# Editing a minibinder against a Bacillus DUF4440 protein

The target is a DUF4440 domain-containing protein from the Bacillus cereus group.

Target sequence: MNQLYKSNNMQIILKIYDGLSSSNMNPLLKNLDDNIQWIETTGFPYGGNYNGIESVKLIFSRLESEWDNYKSTAQNYYETTDEQIIIVEGFYSGVYKKTKNPFQANFVHIWKFEDRKIIEFKQCVDSYLVRKVMNP

Starting binder: GVRVITEADTEATLNGMKEAKSLDEQQSIIMLFIKENDPLLFGDDDEEESEEEEEASRKARELVARMWSLYPDAEAAEAAANQ

Every structure and effect described here is a computer prediction, not a measurement.

1. If we introduce D45→I, R61→D and V64→I, should we expect the binder to improve? Prediction: no, expect a decline. In the starting binder, D45 hydrogen-bonds to the target's N24 and N26, and R61 forms a salt bridge with target E64. Isoleucine cannot make those hydrogen bonds, and aspartate may repel E64, though the mutant's placement is too uncertain to check. The start remains the incumbent, our best design so far.

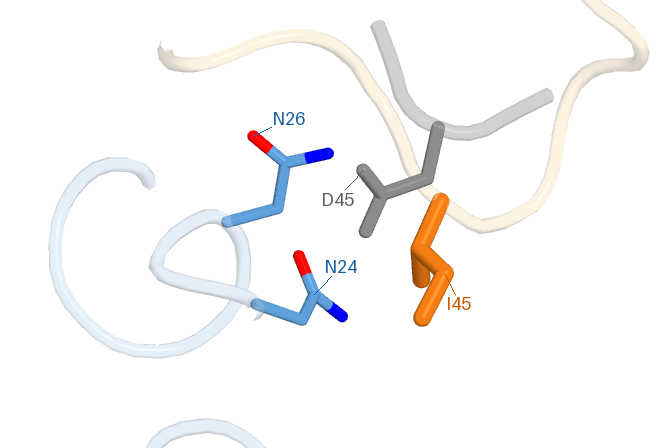
D45→I near target N24 and N26, with old side chains gray, new ones orange and target residues blue. Here and below, any dashes link polar atoms that lie close in one sampled model; only those that persist from model to model count as bonds in the text.

2. Do I30→L, M31→V and R61→Q weaken or strengthen binding? Prediction: they weaken it greatly. The mutant finds no reliable position on the target. Binder I30 and M31 both rest against target L58, with M31 also reaching E54 and K57. Valine may be too short for that job, and glutamine cannot keep the salt bridge.

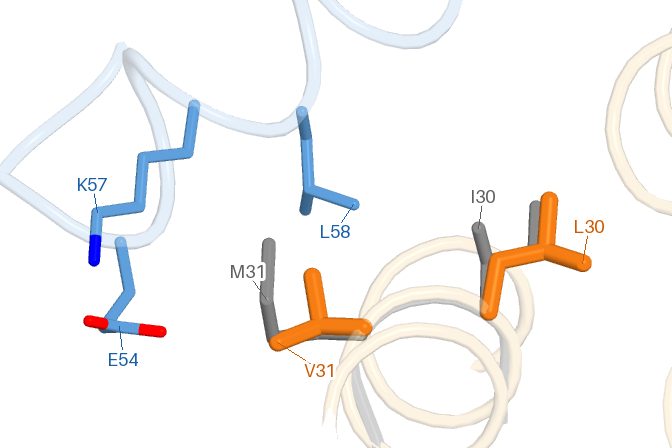
M31→V and I30→L overlaid on the incumbent's pose, with target E54, K57 and L58.

3. Do M31→L, K35→P and E75→D reduce the binder's affinity? Prediction: yes, they reduce it. The incumbent's K35 pairs with target E54, and its E75 with target R131. Proline removes the first charge and could distort the second helix, while aspartate shortens the other's reach. The new contacts cannot be read with confidence.

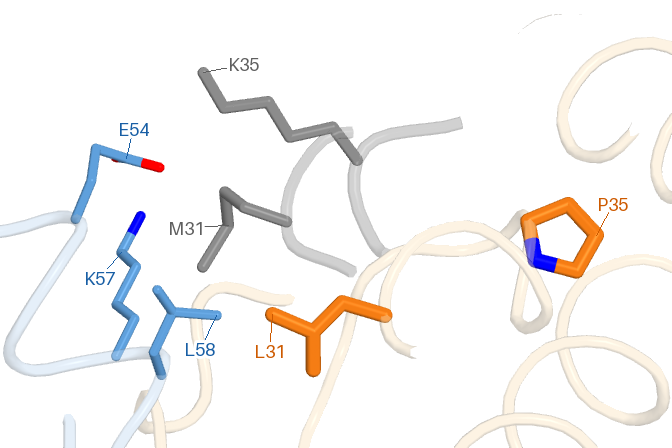
M31→L and K35→P overlaid on the incumbent's pose, with target E54, K57 and L58.

4. How do D44→Q, W68→T and D73→Y affect recognition of the target? Prediction: recognition suffers badly. Binder W68 lies across target L58, S61 and R62 and hydrogen-bonds to S61, a footprint threonine is too small to cover. Tyrosine also gives up D73's salt bridge to target R131. Either loss could help explain why no clear binding mode emerges.

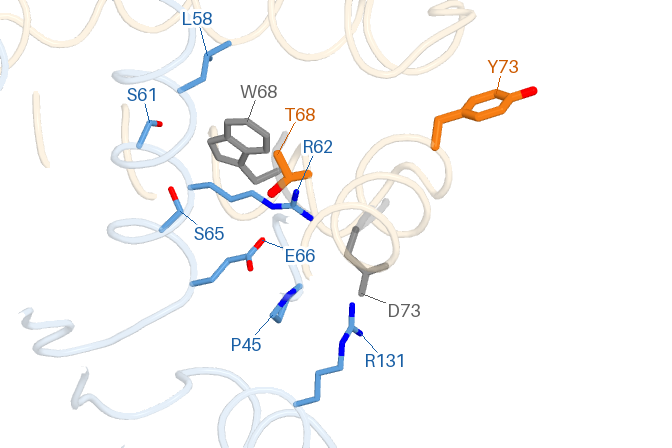
W68→T and D73→Y overlaid on the incumbent's pose, with target residues including L58, S61, R62 and R131.

5. What should we expect I30→L, V64→F and A65→Q to do to binding strength, if anything? Prediction: probably weaken it sharply. Binder V64 and A65 only graze the target around S61 and S65, so larger side chains might crowd the surface or meet it in the wrong shape. Leucine could also alter position 30's fit against target L58. Without a dependable pose, these remain guesses.

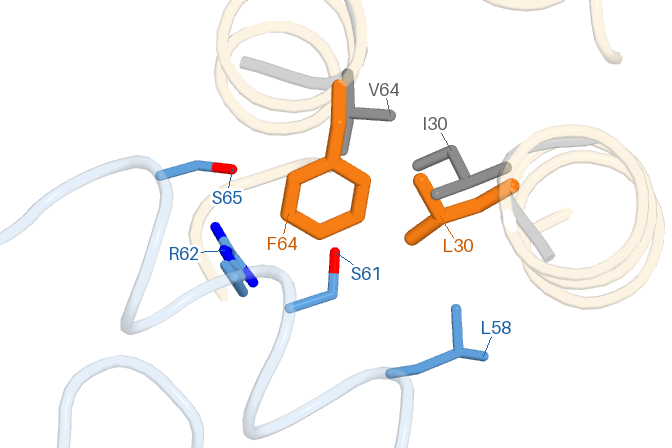
I30→L and V64→F overlaid on the incumbent's pose, with target L58, S61, R62 and S65.

6. What is the effect of M31→R, D45→P and V64→M on binding, in brief? Prediction: strongly positive. R31 keeps contact with target L58 and adds a hydrogen bond to S55, which suits a long, partly greasy side chain with a polar tip. M64 settles against target S61, while P45 gives up the aspartate's hydrogen bonds and rests on target N24. Elsewhere, binder I34 gains contact with target K57 and L58, and D38 pairs with K57, although K35 loses its bridge to target E54. The three edits share the credit and carry forward in the new incumbent.

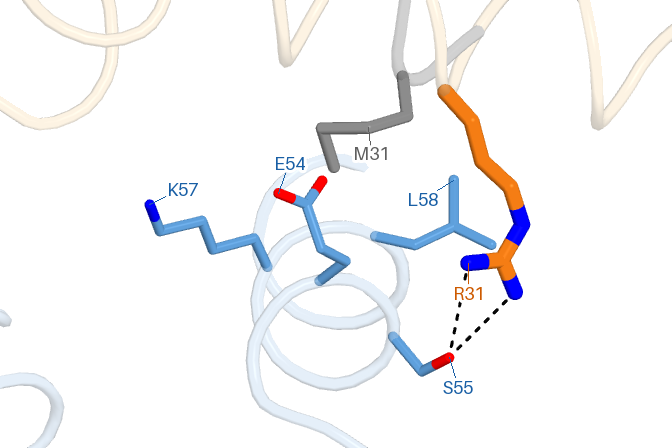
M31→R with target E54, S55, K57 and L58.

7. If we introduce F42→D, A74→D and E78→T, should the binder improve? Prediction: no, expect a steep decline. The incumbent's F42 nestles against target M25, L29 and K57, a largely greasy patch that probably suits a charged aspartate poorly. Binder A74's contact with target P45 is also at risk, and threonine cannot keep E78's bridge to target R131. The mutant's position is unresolved.

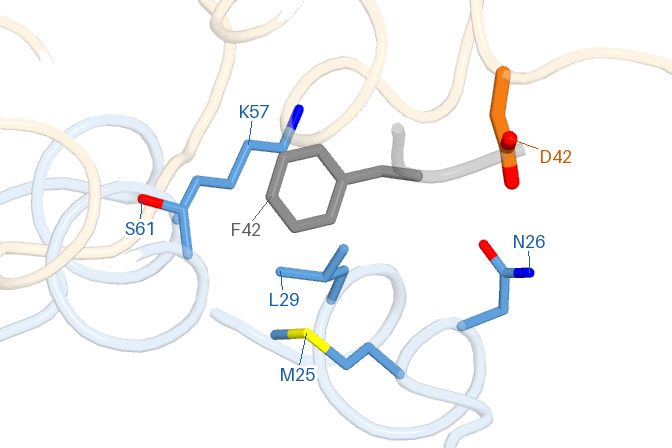
F42→D overlaid on the incumbent's pose, with target residues including M25, L29 and K57.

8. Do D9→E, P39→E and A65→D weaken or strengthen binding? Prediction: they strengthen it. Binder D65 keeps alanine's contact with target S65 and adds a hydrogen bond, as a carboxylate beside a hydroxyl readily can. That is a plausible source of the gain, since positions 9 and 39 make no lasting target contact before or after, but indirect effects remain possible. This mutant becomes the incumbent.

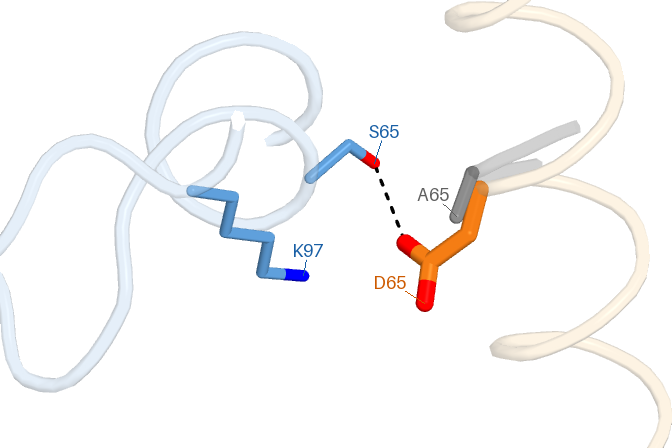
A65→D with target S65 and K97.

9. Do S28→A, P72→G and D73→E reduce affinity? Prediction: no, they raise it. None of the new residues holds a contact with the target, and binder D73's bridge to target K98 disappears. Binder Q27 now leans on target L58, and E75 switches from target R131 to R62, while E78 also lets go of R131. The binder may be sitting slightly differently, but the contacts do not clearly explain the gain. All three edits are kept.

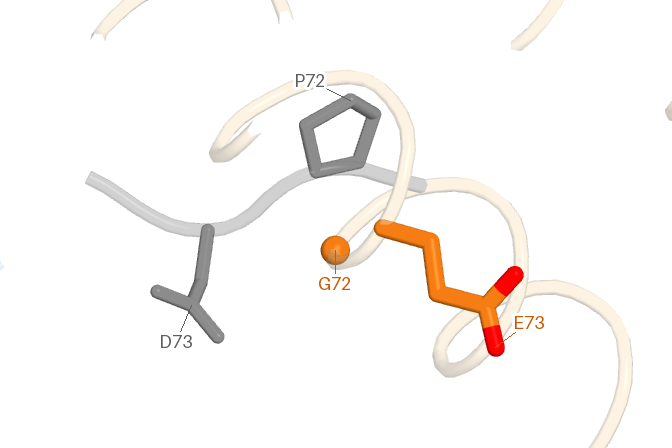
D73→E and P72→G, with the old binder overlaid on the new pose and no target residue close enough to draw.

10. How do I30→Y, R31→L and E75→A affect recognition? Prediction: recognition suffers greatly. Leucine cannot make R31's hydrogen bond to target S55, alanine cannot pair with target R62, and tyrosine may be too bulky where I30 meets target L58. The model cannot place this mutant with any assurance.

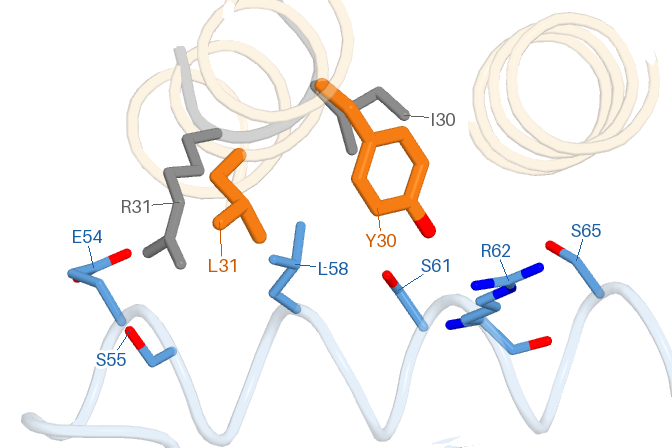
R31→L and I30→Y overlaid on the incumbent's pose, with target residues including S55 and L58.

11. What should I30→T, F42→Y and D46→F do to binding strength? Prediction: probably weaken it a great deal. Threonine offers target L58 less greasy surface, and tyrosine brings a hydroxyl toward the patch around target M25 and L29. Binder D46 only brushes target N24. No convincing pose is available to separate these effects.

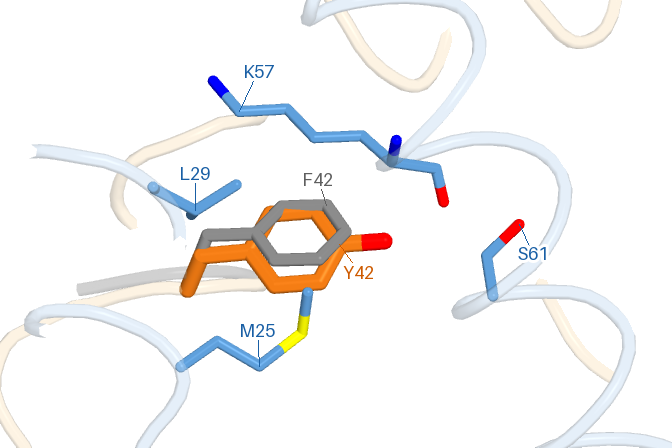
F42→Y overlaid on the incumbent's pose, with target M25, L29, K57 and S61.

12. What is the effect of D46→S, M64→Q and Y71→S? Prediction: negative. Binder Q64 stays against target S61 and gains hydrogen bonds to S61, E64 and S65, and binder I34 also reaches S61. However, S71 loses the tyrosine's contact with target R62, and S46 no longer brushes target N24. Losing the ring may cost more than the exposed hydrogen bonds return.

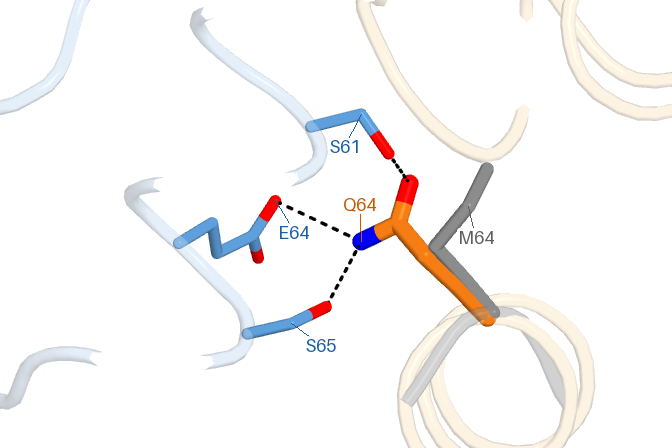
M64→Q with target S61, E64 and S65.

13. If we introduce F42→E, P45→Q and D65→N, should the binder improve? Prediction: no, expect a large decline. Binder E42 forms a salt bridge with target K57 but abandons M25 and L29. Q45 loses touch with target N24, while N65 preserves the hydrogen bond to target S65. A new charge pair seems a poor trade for the lost packing.

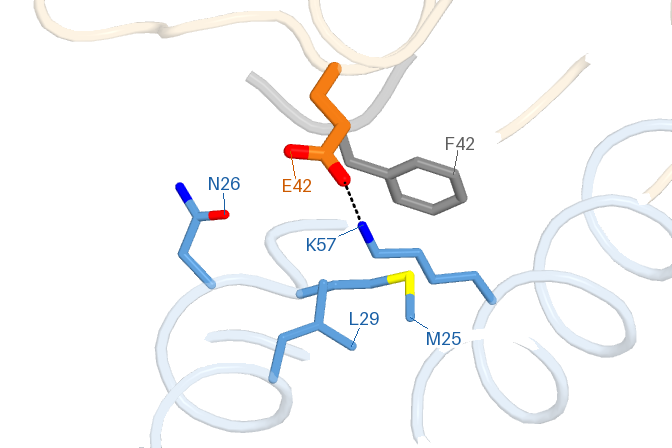
F42→E with target M25, N26, L29 and K57.

14. Do R31→H, D65→S and Y71→N weaken or strengthen binding? Prediction: they weaken it substantially. Binder H31 touches target E54 instead of S55 and L58, and binder Q27 also leaves L58. The new serine at 65 still touches target S65 but makes no hydrogen bond, and N71 hardly reaches target R62. All three side chains are shorter, and may simply fall short of their partners.

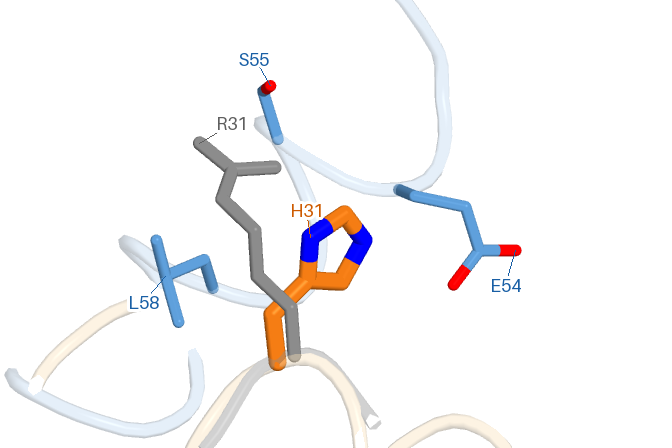
R31→H with target E54, S55 and L58.

15. Do F42→R, W68→F and E75→D reduce affinity? Prediction: yes, by a wide margin. Arginine puts a positive charge beside target K57, phenylalanine lacks the ring NH that W68 can offer target S61, and aspartate may not reach target R62. These are inferences from the incumbent, as the mutant has no trustworthy pose.

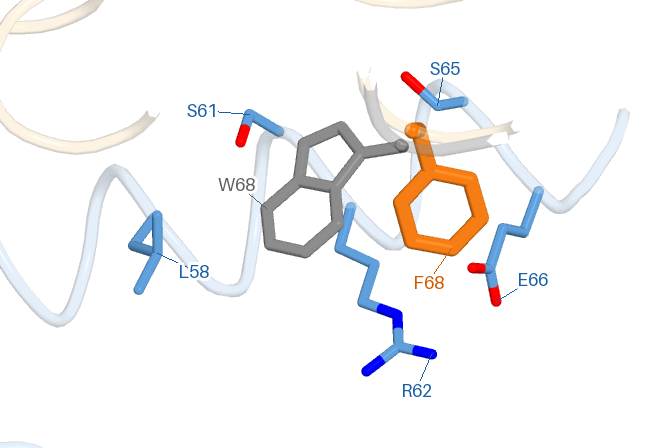
W68→F overlaid on the incumbent's pose, with target L58, S61, R62, S65 and E66.

16. How do A12→R, Q27→E and R61→K affect recognition? Prediction: recognition looks essentially the same. Binder E27 meets target L58 as glutamine did, and R12 stays clear of the target. K61 turns a glancing contact with target E64 into a salt bridge, and binder D44 gains contact with target N26, with no evident net benefit. The incumbent stays.

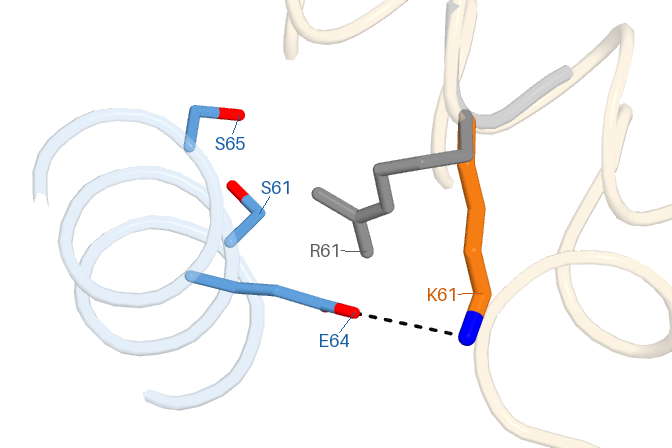
R61→K with target S61, E64 and S65.

The best design is mutant 9, which also carries the edits from mutants 6 and 8. It has a confidently modelled interface and is predicted to bind far better than the start.

Final binder: GVRVITEAETEATLNGMKEAKSLDEQQAIIRLFIKENDELLFGDPDEEESEEEEEASRKARELMDRMWSLYGEAEAAEAAANQ

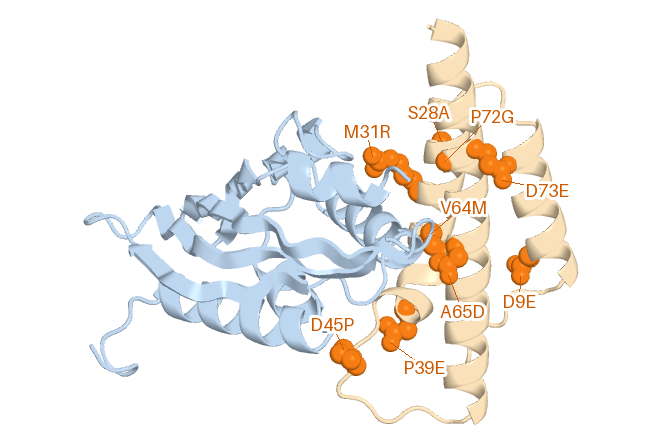
The final complex, with the target pale blue, the binder pale orange and side chains that differ from the start as orange spheres.

What does this target want? The predictions favor a binder that surrounds target L58 with I30, I34, W68 and the stems of Q27 and R31, and covers target M25 and L29 with F42. They favor a long side chain at binder position 31 whose polar tip reaches target S55, proline at 45 against target N24, methionine at 64 against target S61, and tyrosine at 71 against target R62. Acidic binder residues complete the interface: D38 with target K57, D65 with target S65, and E75 with target R62.

The predictions argue against replacing binder I30, F42 or W68, even conservatively: every mutant that does so fares far worse. They also discourage shortening R31 or Y71, or giving up packing in exchange for extra hydrogen bonds and salt bridges. Because edits always come in threes, these preferences are inferred from patterns, and no single residue's contribution is isolated.